Engineer: The target is a DUF1819 family protein from Varibaculum: MNNAEMPPPARYKLSFVVGQLLRREALITVPIFLQTQDWKKTKEQITADHLFQHRTASSERRFLAEVIKRLSTLSLAEVEYFSQASVTEQGYLLWLAACRQYRFIAEFAEEVIREKFLIMSPELTHTDFDVFVSGKAGWHPELTEITDATMKKLRQNLFKMIEEAELTVNGRIEQCLFSWELEKILNAKTPSEIRLFPAFSSDSVV

The starting nanobody, numbered sequentially, is: QVQLVESGGGLVQVGGSLRLSCVVSGSTKSFIGFGWYRQAPGKRREMVADIFSNGYIEYAGSVKGRFTISRDNAKKTSYLQMNNVKPEDTGVYYCRLILGTAYWGQGTQVTVSS

Computed backbone of the complex, before any changes:
């Protein structure tokens, strides 16, 4: 089958350059959301009380919009789990939220990070990113429409998110190990969201 | 009434060390951590370090590797250990409760001299 018979894939959203993984912002936002159970009221309260304490209102608005965009991909039960999870698993949940929000990140996670983990090629480099982008450019003209400077910022931010989520240490892919609770969350969807992490699939059902 | 009292500031030579303390007194609602902020003359208050009750710590890039934040829950106290200080660390240092009462005390002055 050739691409002449298929519609082109949806364009990537590439707006994840605001903040990195947003751990601090999520730790402030989640308790408020659990009280209000309303993303609009949560955004209003954080803004009104200046809870992020960013140097500018513009920065605060951008970071708040982004963290809510990502967190809103999580169910209430997943947000409740986030509030009680270890620091490491909070990072994994924020990575999951980013992958759910941005197809570009999800495809990089599965096709590059996980693939390299599974074939025991653990160094994750900027060349891996550049090859991934080059391979996607034929189906995603938006990747050729942005400047080299913008692409470098996207790459820098993505690699910082990966490092903050503890998927790499010193540029090397590290195995993710999940608690029972997180593994259940990741396996609740089909296909399993374990595919978004450098992790082995469970061979046994618990 | 909640009060936050910072202490430990003073004059310190470039490359030296100081330890700041922040003691919380009075009746407090639940909070999820402590933050340290600083304000240089003519500039806006900026974050220096946050320590969350779950153990997550975030530092401003300009202080990472030089400053260490900690907390003692029994004493309702946060500490900021400032090592290898630089002239740009000069300012008034404030603490606050994360998601607690939004109260800023008088702060404690840190002056770094060459």
């Amino acid at each position: 089958m050739n691409n002449a018979e298929m519609p082109p894939p949806a364009r990537y959203k590439l707006s994840f350059v605001v903040g990195q993984l947003l751990r601090r912002e999520a730790l402030i936002t989640v308790p408020i959301f659990l009280q209000t159970q309303d993303w609009k009221k949560t955004k209003e309260q954080i803004t009104a009380d200046h809870l992020f304490q960013h140097r500018t209102a513009s920065s605060e608005r951008r970071f708040l919009a982004e963290v809510i965009k990502r967190l809103s991909t999580l169910s209430l039960a997943e947000v409740e789990y986030f509030s009680q999870a270890s620091v490491t698993e909070q990072g994994y949940l924020l990575w999951l939220a980013a992958c759910r929000q941005y197809r570009f990140i999800a495809e990089f996670a599965e096709e590059v990070i996980r693939e390299k983990f599974l074939i025991m090629s653990p160094e994750l480099t900027h060349t891996d990113f550049d090859v991934f982008v080059s391979g996607k450019a034929g189906w995603h003209p938006e990747l050729t429409e942005i400047t080299d400077a913008t692409m470098k910022k996207l790459r820098q931010n993505l690699f910082k998110m990966i490092e903050e989520a503890e998927l790499t240490v010193n540029g090397r892919i590290e195995q993710c190990l999940f608690s029972w609770e997180l593994e259940k969350i990741l396996n609740a969807k089909t296909p399993s969201e374990i595919r978004l992490f450098p992790a082995f699939s469970s061979d046994s059902v618990v | 009434q909640v009060q936050l009292v910072e202490s430990g500031g003073g004059l310190v030579q470039v490359g030296g060390s100081l330890r700041l303390s922040c003691v919380v007194s009075g009746s407090t609602k639940s909070f999820i951590g402590f933050g340290w902020y600083r304000q240089a003359p003519g500039k806006r208050r900026e974050m220096v370090a946050d320590i969350f009750s779950n153990g997550y710590i975030e530092y401003a890039g300009s202080v990472k590797g030089r400053f260490t934040i900690s907390r003692d829950n029994a004493k309702k106290t946060s500490y900021l250990q400032m090592n290898n200080v630089k002239p740009e660390d000069t300012g008034v240092y404030y603490c606050r409760l994360i998601l607690g009462t939004a109260y800023w005390g008088q702060g404690t002055q840190v002056t770094v001299s060459s």

All structures and binding outcomes here are predictions, with no experimental measurements behind them.

What does Asp50Ser do to the binder?

Analyst: Asp50, in CDR2, lies against target Arg24 and forms a salt bridge with it. The swap is predicted to weaken binding greatly. Serine still hydrogen-bonds to Arg24, but a neutral hydroxyl is probably a poor substitute for the negative charge.

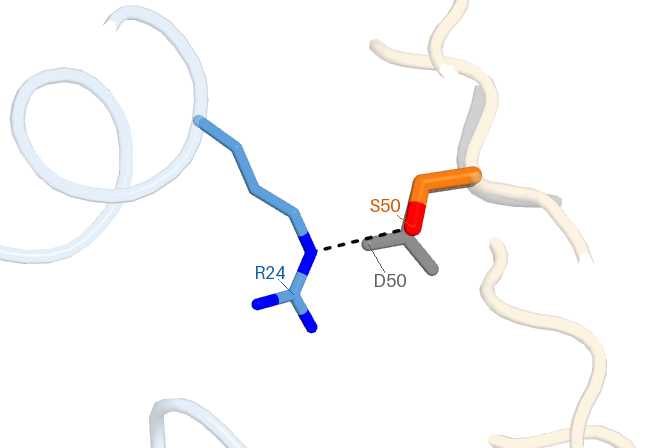
Asp50Ser beside target Arg24, with the old side chain gray, the new one orange and the target blue. Dashes in these pictures mark polar contacts in a single prediction; the text counts only contacts that most of the models share.

Engineer: What about Asp50Gln/Tyr56Phe/Arg96Lys?

Analyst: Besides the Asp50 bridge, this involves CDR2's Tyr56, which contacts target Arg23, Arg24, Leu27 and Val87, and CDR3's Arg96, which grazes target His50, Leu51 and Gln53. The mutant is predicted to be very harmful. It cannot be placed reliably on the target. Losing the acid may contribute, but the swaps cannot be judged separately.

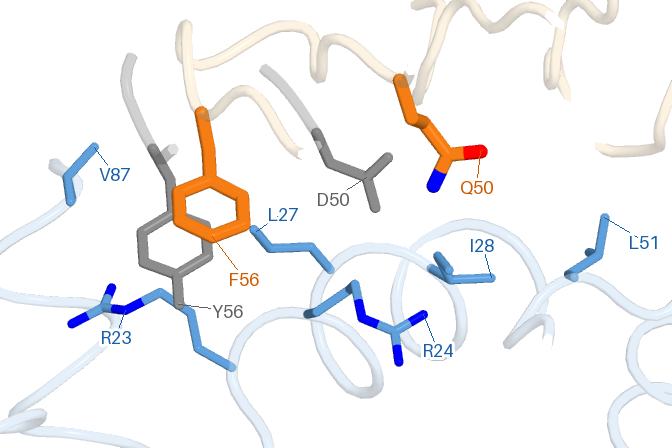
Tyr56Phe and Asp50Gln with target Arg23, Arg24, Leu27, Ile28, Leu51 and Val87.

Engineer: And Leu99Val, in CDR3?

Analyst: Leu99 rests on target Ile28, Pro31, Ile32 and Leu51. The swap is predicted to strengthen binding, and this mutant becomes the parent sequence. Valine makes no lasting contact itself. However, binder Ile32 now meets target Pro31, binder Ile98 meets target Ile28, and the binder's Gly100 backbone hydrogen-bonds to target Gln45. Binder Glu46 and Asp50 lose their packing against target Arg55 and Arg24, respectively. Removing leucine may let the neighboring loop residues settle better against the target.

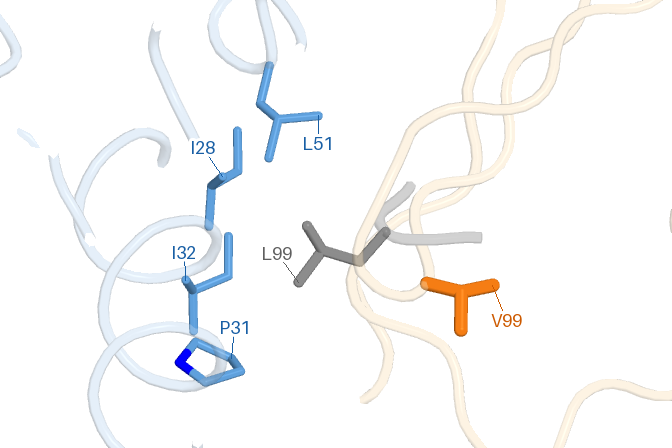
Leu99Val with target Ile28, Pro31, Ile32 and Leu51.

Engineer: How does Tyr56Trp fare on that parent?

Analyst: Here Tyr56 touches target Arg23, Leu27 and Val87. The swap is predicted to be harmless, without a clear gain, so it is not kept. The larger ring also reaches target Arg24, which apparently adds little alone.

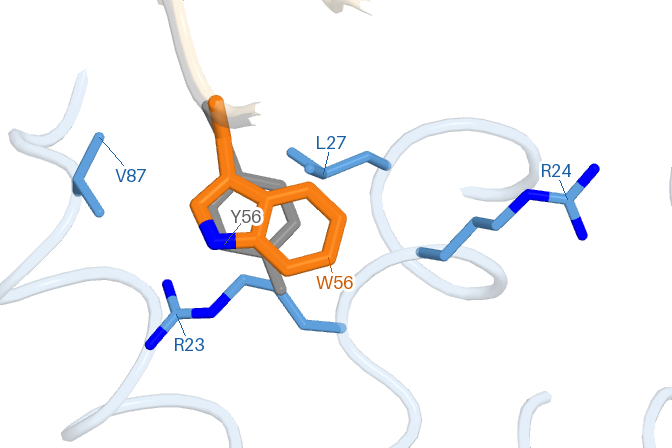
Tyr56Trp with target Arg23, Arg24, Leu27 and Val87.

Engineer: What happens with Ile32Asp/Phe52Leu/Thr101Ala?

Analyst: Binder Ile32, in CDR1, contacts Pro31 and the target's own Ile32. Phe52, in CDR2, covers target Arg24, Leu27 and Ile28, while Thr101, in CDR3, hydrogen-bonds to target Asp49. Binding is predicted to weaken sharply, and no dependable bound arrangement emerges. A charge on a nonpolar patch, a missing ring and a missing hydroxyl could each contribute.

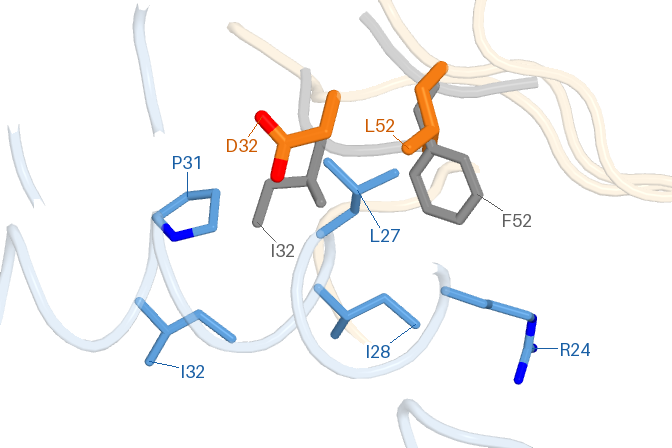
Ile32Asp and Phe52Leu, overlaid on the parent's pose, with target Arg24, Leu27, Ile28, Pro31 and Ile32.

Engineer: And Gly100Leu?

Analyst: This CDR3 glycine bonds through its backbone to target Gln45. Leucine is predicted to be very harmful. The hydrogen bond disappears and no stable contact replaces it, perhaps because the loop cannot hold its position with such a bulky side chain.

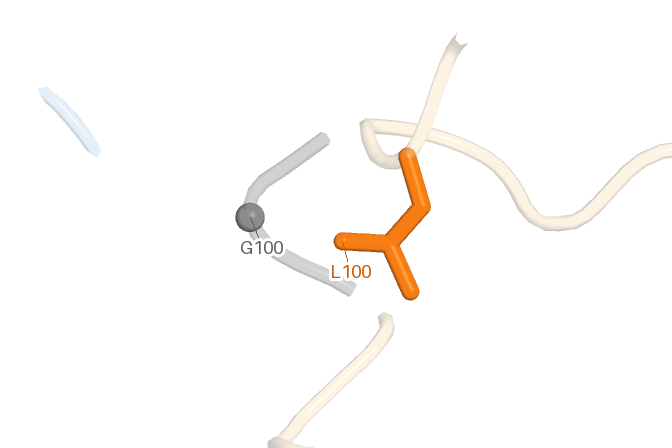
Gly100Leu, with the parent overlaid on the new pose and no target residue near enough to draw.

Engineer: What does Ile32Asn do?

Analyst: The binder's isoleucine sits against target Pro31 and Ile32. This swap is predicted to weaken binding substantially. Asparagine hydrogen-bonds to the backbone of target Leu27, and binder Met47 gains contact with target Arg24, but binder Ile98 leaves target Ile28. A polar bond seems not to repay the lost hydrophobic packing.

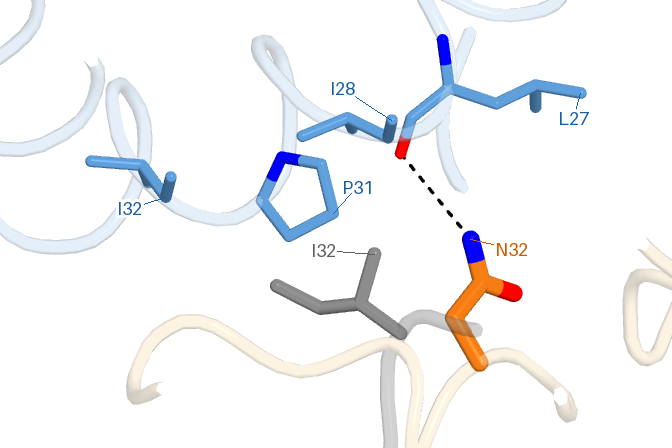
Binder Ile32Asn with target Leu27, Ile28, Pro31 and Ile32.

Engineer: How about Glu58Asp?

Analyst: Glu58, in CDR2, leans on target Arg24. The change is predicted to be neutral, so the parent sequence stays. The shorter acid keeps that contact and forms a salt bridge. Since binder Asp50 already pairs with this arginine, the extra bridge may offer little.

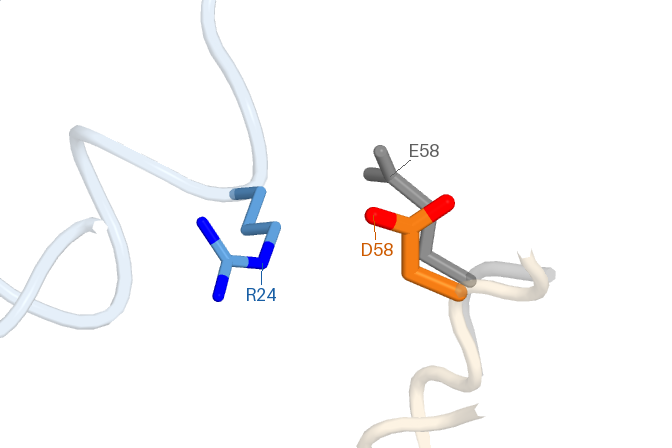
Glu58Asp beside target Arg24.

Engineer: And Gly33Ser, in CDR1?

Analyst: Gly33 has no persistent contact with the target. Serine is predicted to be harmless and is not carried forward. It does not engage the target either, which suggests there is simply room for a small side chain.

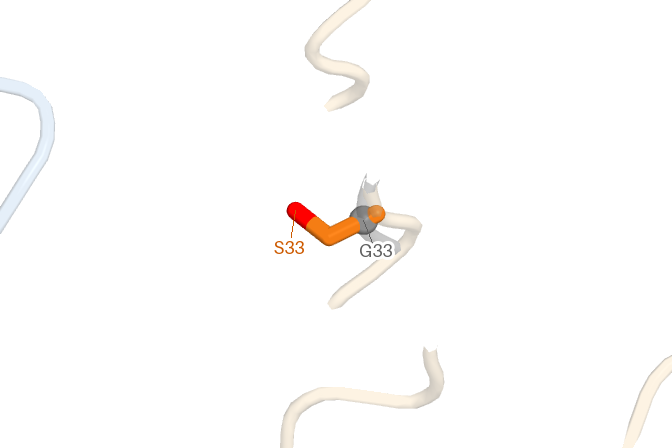
Gly33Ser, with no target residue close enough to show.

Engineer: What about Arg96Lys alone?

Analyst: In this parent, Arg96 hydrogen-bonds to the backbone of target Leu51, while lying near the similarly charged target Arg24. The swap is predicted to be strongly harmful. Lysine keeps the nearby positive charge but loses the bond, so the reach and bonding geometry of arginine's guanidinium group probably matter.

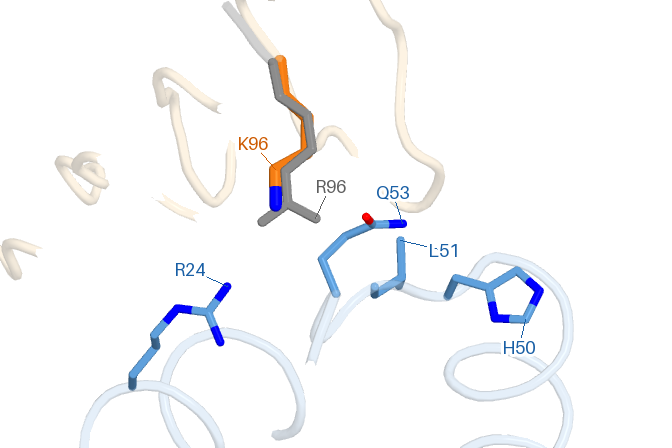
Arg96Lys with target Arg24, His50, Leu51 and Gln53.

Engineer: And Phe52Ile?

Analyst: The ring lies across Arg24, Leu27 and Ile28 on a target helix. Replacing it is predicted to weaken binding severely. No trustworthy pose is available to show new contacts. A branched side chain may fail to cover the helix as a flat ring does, which would also fit the earlier mutant containing Phe52Leu.

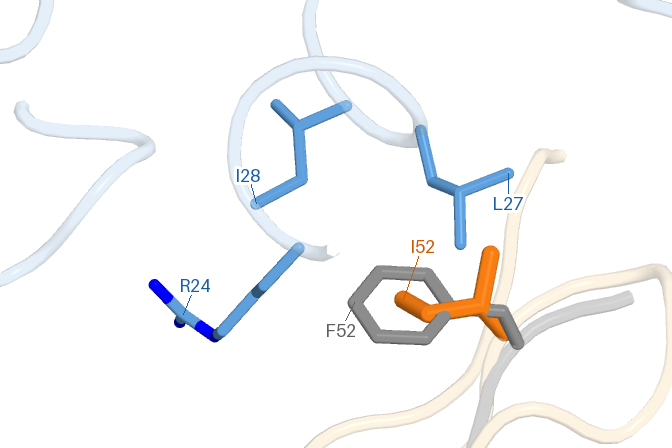
Phe52Ile with target Arg24, Leu27 and Ile28.

Engineer: What comes of Gly33Ala/Tyr56Trp/Glu58Asp?

Analyst: Gly33 has no regular partner, Tyr56 touches target Arg23, Leu27 and Val87, and Glu58 touches target Arg24. Together the swaps are predicted to be helpful, and all three enter the parent sequence. Trp56 adds contact with Arg24, Asp58 forms a salt bridge to it, and Ala33 remains unengaged. Tyr56Trp and Glu58Asp were each neutral alone, and Gly33Ala has no separate test. Small gains may add up, or alanine may steady CDR1, but no single swap can take the credit.

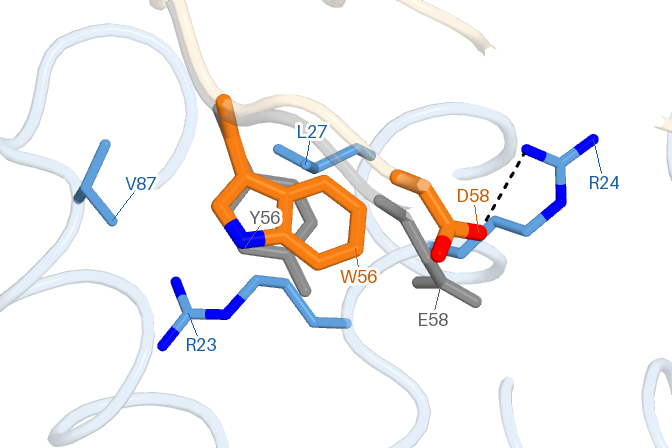
Tyr56Trp and Glu58Asp with target Arg23, Arg24, Leu27 and Val87.

Engineer: How does Gly100Ser compare with that parent?

Analyst: Gly100 still makes its backbone bond to target Gln45. Serine is predicted to be harmless, though no better, and glycine stays. The bond survives, suggesting that leucine's problem is its bulk or greasiness, with no strict need for glycine.

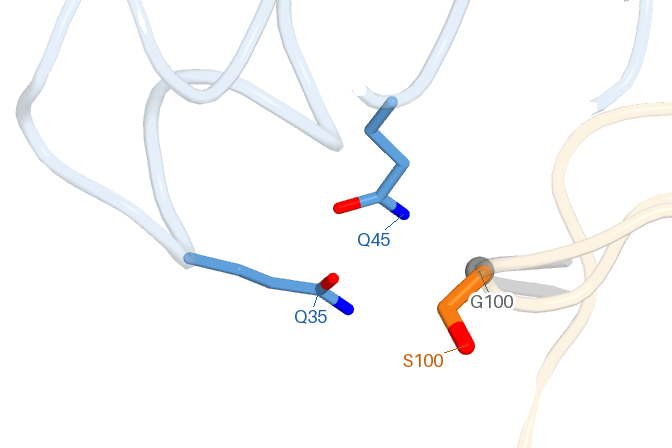
Gly100Ser with target Gln35 and Gln45.

Engineer: What about Asn54Gly?

Analyst: Asn54, in CDR2, hydrogen-bonds to target Gln90. Predicted binding is essentially unchanged, and the swap is not kept. Glycine loses that bond and only brushes target Val87, so the bond appears dispensable.

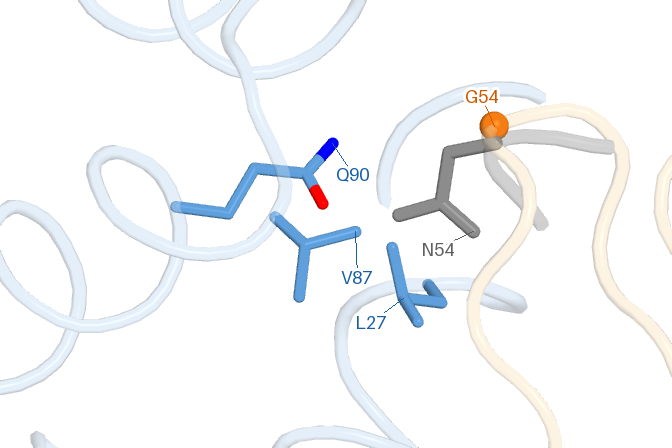
Asn54Gly with target Leu27, Val87 and Gln90.

Engineer: And Asn54Arg?

Analyst: Starting from the same bond to Gln90, this swap is predicted to be neutral too, and asparagine remains. Arginine lies along target Gln90 and hydrogen-bonds to the backbones of target Gln84 and Ala85. The cost of ordering a long, flexible side chain may cancel those gains.

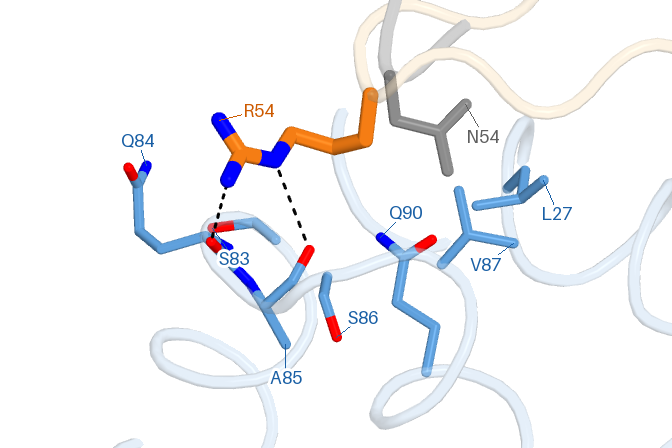
Asn54Arg with nearby target residues, including Gln84, Ala85, Val87 and Gln90.

Engineer: What does Val99Ile do?

Analyst: Val99 now just skims target Gln35. Isoleucine is predicted to be harmless but brings no advantage, so valine stays. It has no sustained target contact. Because isoleucine is as large as leucine, the branching near the backbone that it shares with valine may matter more than size.

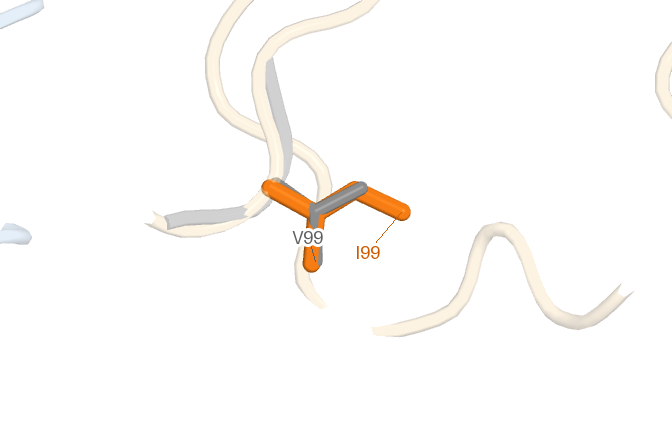
Val99Ile, with no target residue near enough to appear.

Engineer: Which design is best overall?

Analyst: It is Gly33Ala/Tyr56Trp/Glu58Asp/Leu99Val, which has a confidently modelled interface and is predicted to bind far better than the start: QVQLVESGGGLVQVGGSLRLSCVVSGSTKSFIAFGWYRQAPGKRREMVADIFSNGWIDYAGSVKGRFTISRDNAKKTSYLQMNNVKPEDTGVYYCRLIVGTAYWGQGTQVTVSS

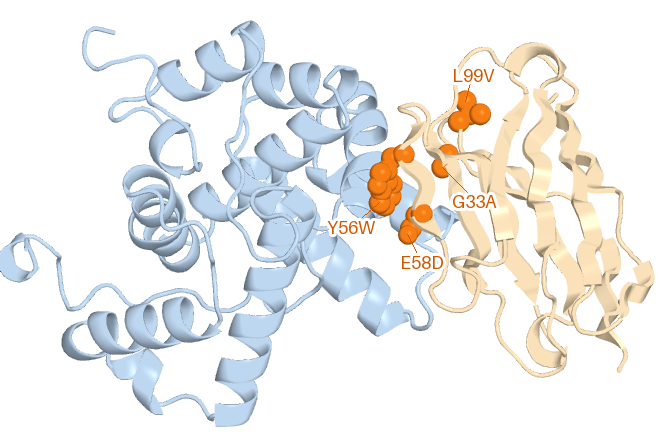
The whole final complex, with the target pale blue, the binder pale orange and the changed side chains as orange spheres.

Engineer: What does this target want from a binder?

Analyst: The predictions favor acids and aromatic rings around target Arg24. Binder Asp50 and Phe52 look especially important, with Trp56 and Asp58 favored in combination with Ala33. They also favor hydrophobic side chains, binder Ile32 and Ile98, over the target's Ile28, Pro31, Ile32 and Leu51.

In CDR3, the preferred pattern is Arg96 bonding to the backbone of target Leu51, valine or isoleucine at 99, and a small residue at 100 whose backbone reaches target Gln45. The binder's Ala102 backbone also bonds to target Asp49. In the framework, Tyr37 and Trp104 meet target Gln53, and Arg44 bonds to the backbones of target His54 and Arg55, though none of those four positions is varied here. Binder position 54 tolerates both glycine and arginine.

The predictions argue against neutralizing binder Asp50, trading Phe52 for an aliphatic residue, making binder position 32 polar, putting lysine at 96 or placing a bulky residue like leucine at 100. An added contact alone is no assurance of stronger predicted binding.